Tuning a minibinder against a sigma-70 factor

A lone tyrosine stands among the leucines, valines and arginines of a mostly helical site on our target, a sigma-70 family RNA polymerase sigma factor from an Acidimicrobiales bacterium. Every structure and outcome here is computed, with no binding measurements behind it.

The target: MTTPDADEDDRLFAELYPALRRFAAVVAADDLDPDDLLQEAVVRTLRRGPLHRLDAPGPYLRTAMAHLAANHDRQRGRERRAHERIAASNDVGAPPAYPSDLDDLALLSSHDRAVLYLADVERLPLAEVARILGTSTTNARARASRARRRLARTLAQGADR

The starting binder, 63 residues long: MTREEIKAKMREAAEKAVRLWKQIEEVEASGDGEEAEEELEKLEEELRETIALIFIYFIELKQ

Folding the sequences together gives this model.
């Protein structure tokens, strides 16, 4: 017999899962499995206590995923810079790159994808977007505007043009 | 829908988003007054809807 907390958390998670999985797909980089991202967010949250005891478990888990995705972006950046340094020092060409099927949106940061998705797709009030992303409403508005502009430039430069 | 059909729809939405962005810039650069504000609001809403479609297809490709 599972504990009452575990049973309640399972039912709550099943209700939240479809929206959380879509958000995971949005914020995960092309080399990060959205299912792994969501699982890690849940594991970290459960270390602090049951999901059903959170006031807002959906927003909380989205915040956790956004942080993990941003950390993954930073890790990728460090690895890319290290690789470029090795290639330059050895006078050897970089390995060939293969285009991704998802190049246009994948070129944005996880944070830019998150802000656009929450504001333009889910149409959350900017105060709620700001709360999920850990910023002010004014900054969330400015960030959404900048993220739309970056997306438009990226789409205009798309590989299939 | 096949993966290729999703990609084609996503490209169509991307092209529309670029056109809408250019129209918004043109109205901002040359227009003012109440009519320009109404046109910008309409264009910006259409841009948000188009961006939403792009994300829907992006999510479908990651299923």
């Amino acid at each position: 017999m599972t504990t009452p907390d575990a049973d309640e958390d399972d039912r709550l998670f099943a209700e939240l899962y479809p929206a959380l999985r879509r958000f995971a797909a949005v914020v995960a980089a092309d080399d990060l499995d959205p299912d792994d991202l969501l699982q890690e967010a849940v594991v970290r949250t459960l270390r602090r206590g049951p999901l059903h005891r959170l006031d807002a478990p959906g927003p909380y888990l989205r915040t956790a995923m956004a942080h993990l995705a941003a950390n993954h972006d930073r890790q990728r950046g460090r690895e890319r810079r290290a690789h470029e340094r090795i290639a330059a020092s050895n006078d050897v060409g970089a390995p060939p790159a293969y285009p991704s099927d998802l190049d246009d949106l994948a070129l944005l940061s996880s944070h830019d994808r998150a802000v656009l998705y929450l504001a333009d797709v889910e149409r959350l009030p900017l105060a709620e977007v700001a709360r999920i992303l850990g910023t002010s409403t004014t900054n969330a508005r400015a960030r959404a505007s900048r993220a739309r502009r970056r997306l438009a430039r990226t789409l205009a430069q798309g590989a299939d043009r | 829908m096949t993966r290729e059909e999703i990609k084609a729809k996503m490209r169509e939405a991307a092209e529309k988003a670029v056109r809408l962005w250019k129209q918004i810039e043109e109205v901002e650069a040359s227009g003012d007054g109440e009519e320009a504000e109404e046109e910008l609001e309409k264009l910006e809403e259409e841009l948000r809807e188009t961006i939403a479609l792009i994300f829907i297809y992006f999510i479908e490709l990651k299923q």

The binder presents two helices. On helix 2, F55 and I59 rest against that tyrosine, the target's Y117, while helix 1 lies along target R149 to A156. Each candidate makes one or more replacements in the baseline, the best binder so far.

1. What is the verdict on R48→P? Prediction: strongly detrimental. The helix 2 arginine lies against target D120 and R123. Proline touches only D120, and the salt bridge from binder E45 to target R123 disappears. That loss, perhaps with proline's strain on a helix, seems to outweigh separating two positive charges.

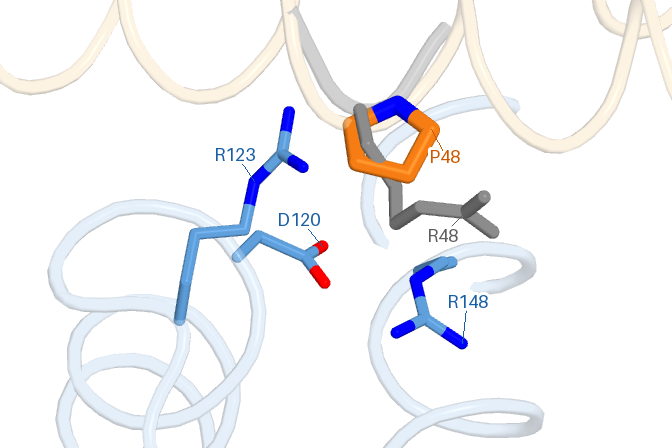
R48→P beside target D120, R123 and R148, with the old side chain gray, the new one orange and target residues blue. These views use one predicted model apiece and draw its polar contacts as dashes; the discussion ignores those that don't recur across predictions.

2. Would A14→K outcompete the baseline for the target? Prediction: yes, plausibly it would. Alanine on helix 1 reaches only target L155. Lysine keeps that contact and adds a salt bridge to target D104, the likely source of the gain, even as binder F58 slips off target V26 and R113. K14 joins the baseline.

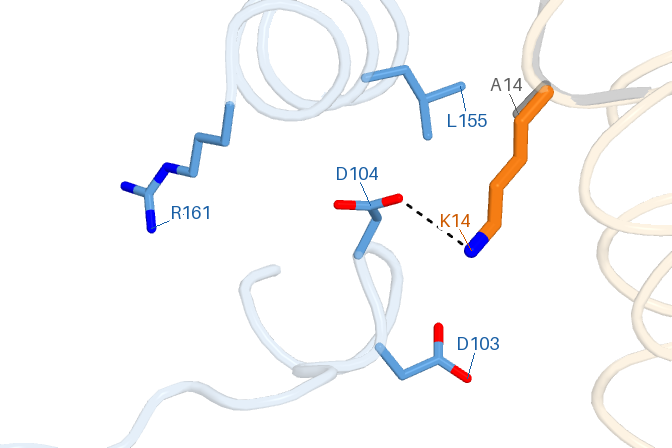
A14→K with target D103, D104 and L155.

3. We need a binder at least as good as the baseline. Does E45→L + I51→T + I59→F clear that bar? Prediction: no, it falls short. All three sit on helix 2. Leucine cannot keep the salt bridge to target R123, and threonine trades target L151 for L116. Phenylalanine holds target R22 but lets go of A25, V26 and Y117. Any of these could be responsible.

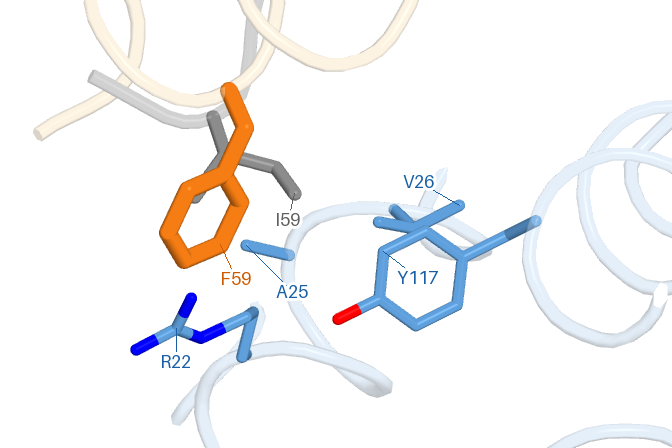
I59→F with target R22, A25, V26 and Y117.

4. Could you tell me whether R48→P improves affinity with K14 in place? Prediction: no, affinity drops. In this baseline, R48 forms a salt bridge with target D120 and a hydrogen bond to the target backbone at A119. Proline can make neither, and binder E45 again loses target R123, which together probably explains the drop.

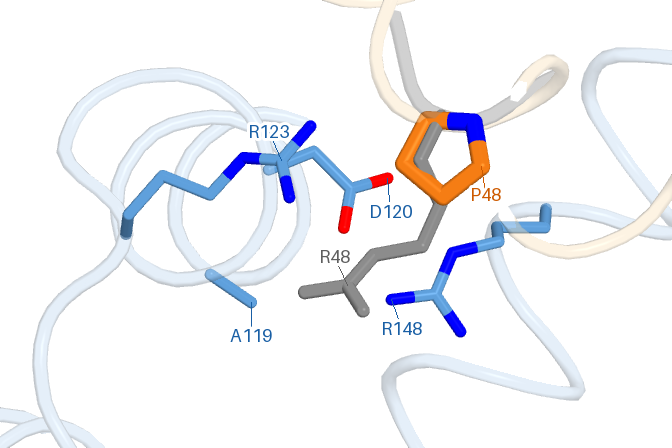
R48→P with target A119, D120, R123 and R148.

5. Would Q63→M leave the binder binding any differently? Prediction: no, essentially no differently. This is the binder's last residue, just beyond helix 2. Both side chains only graze target R21, so their chemistry probably matters little.

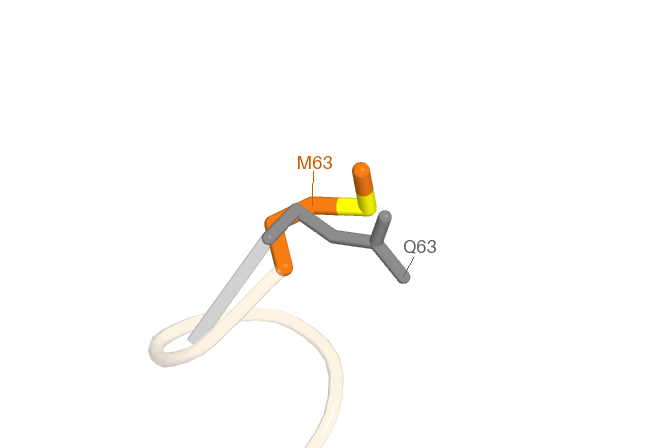
Q63→M, with no target residue near enough to draw.

6. True or false: K62→R binds less tightly than the baseline. Prediction: false; binding is roughly equal. At the end of helix 2, lysine hydrogen-bonds to the target backbone at A25 and A28. Arginine extends that network to target A29 and L32 and leans on P34, yet the extra contacts bring no clear benefit. K62 stays.

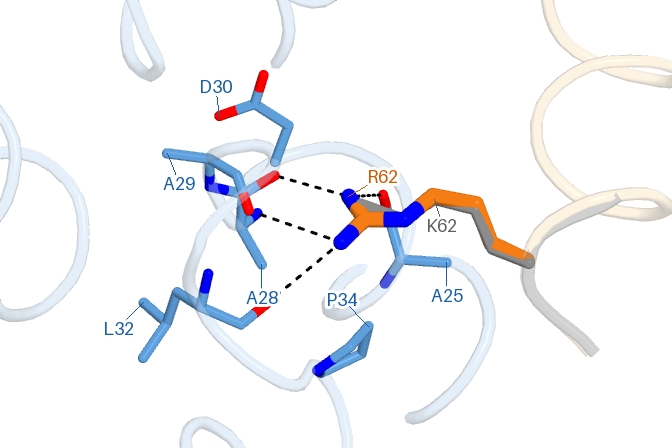
K62→R with target A25, A28, A29, L32 and P34.

7. And the verdict on R48→Q? Prediction: detrimental. Glutamine suits a helix and hydrogen-bonds to target D120, but gives up the salt bridge there and the contacts with target A119 and R148. This suggests that losing the arginine costs something in this baseline even without proline's strain.

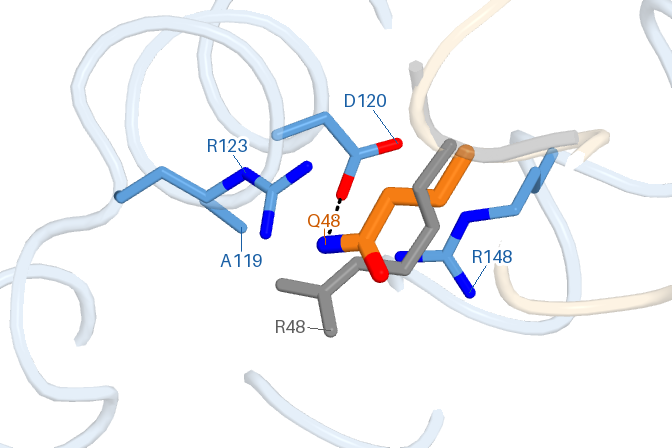
R48→Q with target A119, D120, R123 and R148.

8. Would W21→D + R48→P + K62→A outcompete the baseline? Prediction: yes, plausibly it would. On helix 1, aspartate keeps tryptophan's contacts with target R149 and A152 and adds salt bridges to R149 and R153. Proline sits against target D120 and R148, while alanine at 62 has no lasting contact. The new charge pairs are an appealing explanation, but this candidate cannot apportion credit. All three replacements enter the baseline.

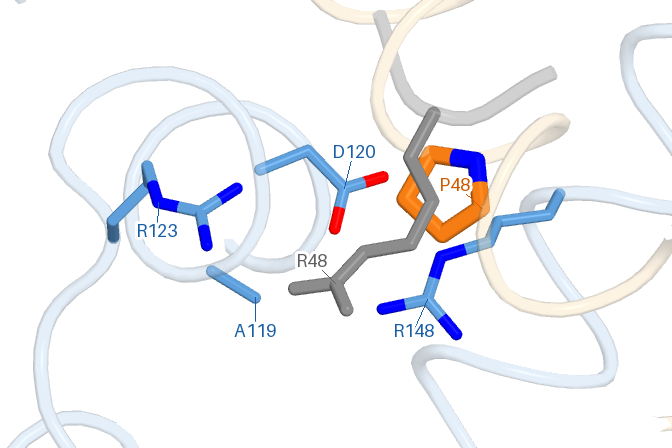
R48→P with target A119, D120, R123 and R148.

9. Is I51→M at least as good as the new baseline? Prediction: yes, it matches it. Methionine keeps isoleucine's contacts with target R148 and L151 and also reaches D120. Either hydrophobic side chain appears to serve, and I51 stays.

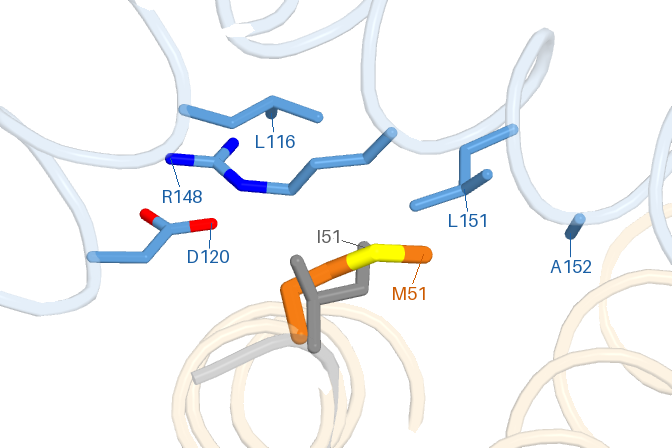
I51→M with target D120, R148 and L151.

10. Might I24→L improve affinity? Prediction: no, affinity is steady. Both isomers lie against target R149 from helix 1, presumably offering it much the same nonpolar surface.

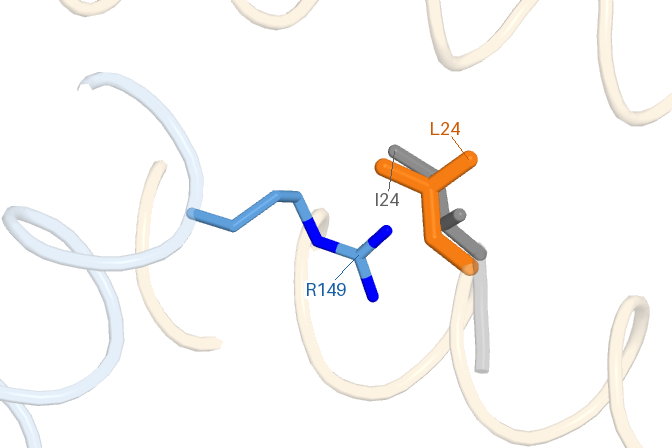
I24→L beside target R149.

11. Would D21→Y + P48→R + F58→I bind any differently from the baseline? Prediction: yes, far more weakly. Tyrosine touches target A152 and R153 but forfeits both of aspartate's salt bridges. Arginine regains its bridge to target D120, at the price of sitting near the positive R148. Isoleucine on helix 2 keeps target L105 and swaps D103 for L102. The missing aspartate is a suspect, though not isolated here.

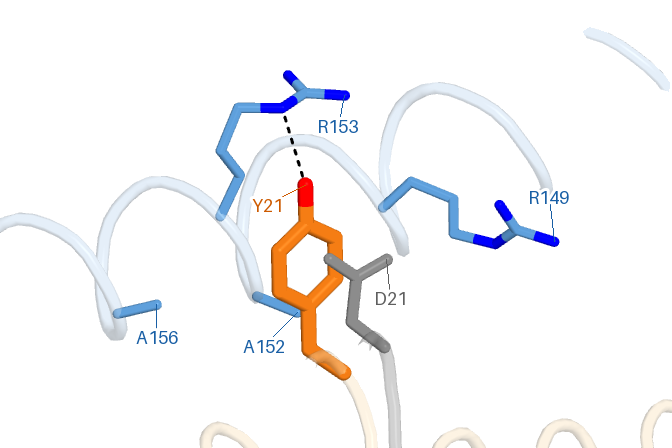
D21→Y with target R149, A152, R153 and A156.

12. True or false: I24→V + L47→I + I59→M binds less tightly than the baseline. Prediction: true, it binds less tightly. The shorter valine no longer holds target R149. On helix 2, isoleucine still meets target R148 and methionine still meets R22, V26 and Y117, but binder A52 loses target D120. Small losses of fit may add up, with no single culprit evident.

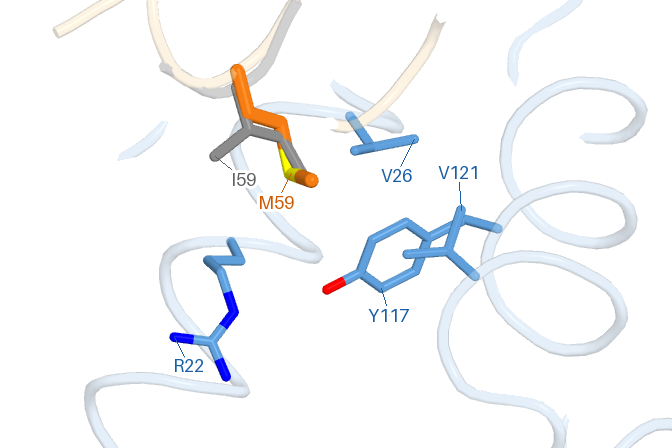
I59→M with target R22, V26 and Y117.

13. What is the verdict on M10→A? Prediction: neutral. This helix 1 methionine only brushes target D103, and alanine makes no lasting contact, so there seems to be little to lose.

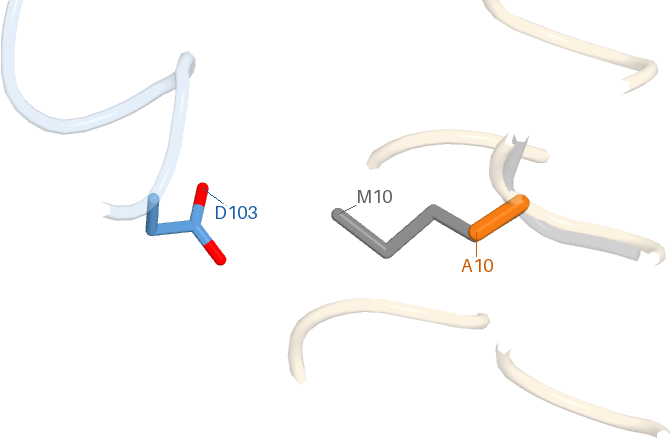
M10→A near target D103.

14. Would D21→W outcompete the baseline? Prediction: no, plausibly it would lose. Tryptophan covers more of the target, touching R149, A152, R153 and A156, but cannot form aspartate's salt bridges. This reverses just one replacement from candidate 8, so it supports a contribution from D21 itself. Charge apparently serves these arginines better than bulk.

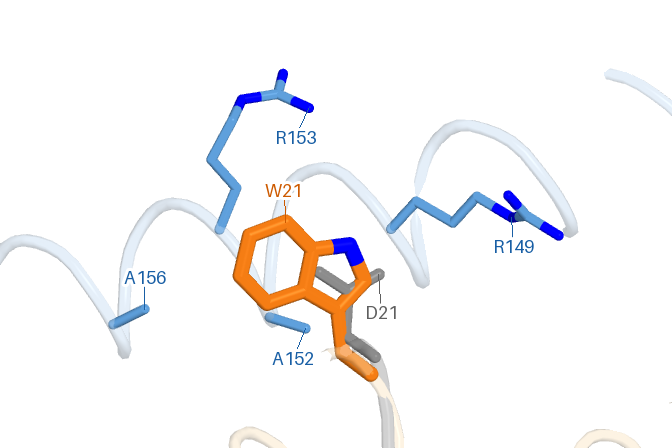
D21→W with target R149, A152, R153 and A156.

15. Does F55→W at least equal the baseline? Prediction: yes, it matches it. Phenylalanine on helix 2 nestles among target V26, L105, R113, L116 and V121. Tryptophan keeps them all and adds L108 and L151. This mostly hydrophobic pocket seems to accept the larger ring without rewarding it, and F55 stays.

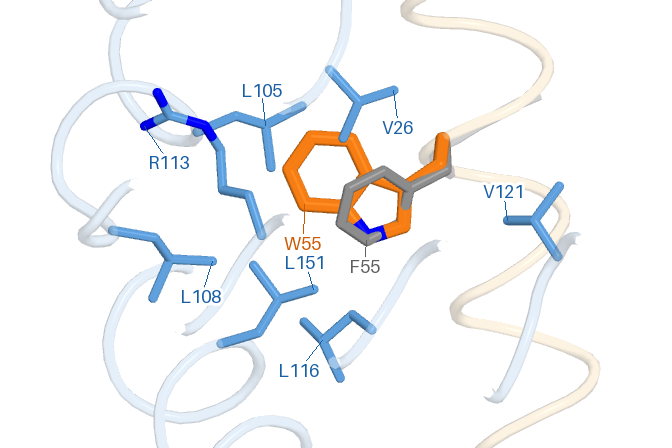
F55→W with target V26, L105, L108, R113, L116, V121 and L151.

16. Could you tell me whether K14→R + I24→L + F58→M improves affinity? Prediction: no, affinity drops sharply. Arginine keeps the salt bridge to target D104, leucine keeps R149, and methionine keeps D103 and L105 while adding D104. Binder I54 loses target L105, but the contacts hardly explain so large a fall. Since I24→L is neutral alone, suspicion rests on the other two or the combination.

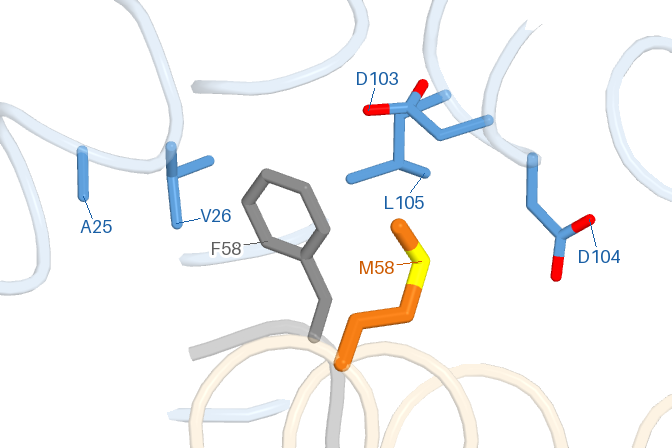
F58→M with target D103, D104 and L105.

The best design is candidate 8, carrying A14→K + W21→D + R48→P + K62→A. It is predicted to bind far better than the start, and its modelled interface is a confident one.

Its sequence: MTREEIKAKMREAKEKAVRLDKQIEEVEASGDGEEAEEELEKLEEELPETIALIFIYFIELAQ

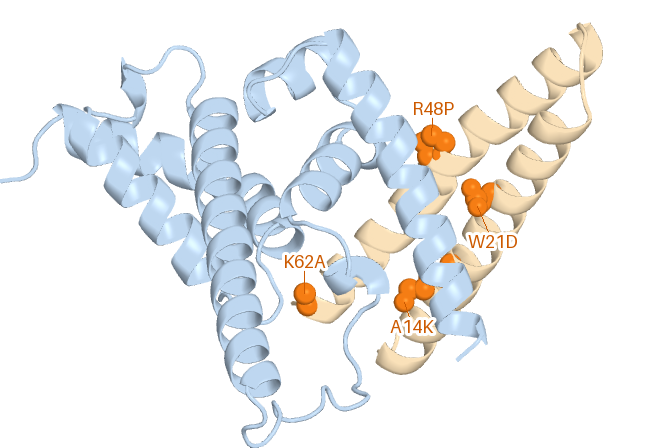
The final complex, with the target pale blue, the binder pale orange and side chains that differ from the start as orange spheres.

So what does this target want? The predictions favor complementary charges on helix 1: lysine at 14 for target D104, and aspartate at 21 for target R149 and R153, which binder E28 and E25 also engage, respectively. Nonpolar V18 rests on target L155 and A156, and isoleucine or leucine at 24 lies against R149.

Helix 2 supplies the hydrophobic core. The predictions favor an aromatic at 55, isoleucine or methionine at 51, and keeping I54 and F58 against target L105 and I59 against V26 and Y117, though those last three are never varied alone. Positions 10 and 63 look tolerant, and extra contacts at 62 earn nothing clear.

Avoid trading D21 for an aromatic, and be wary of replacing R48 by itself: proline there comes out ahead only in company with D21 and A62.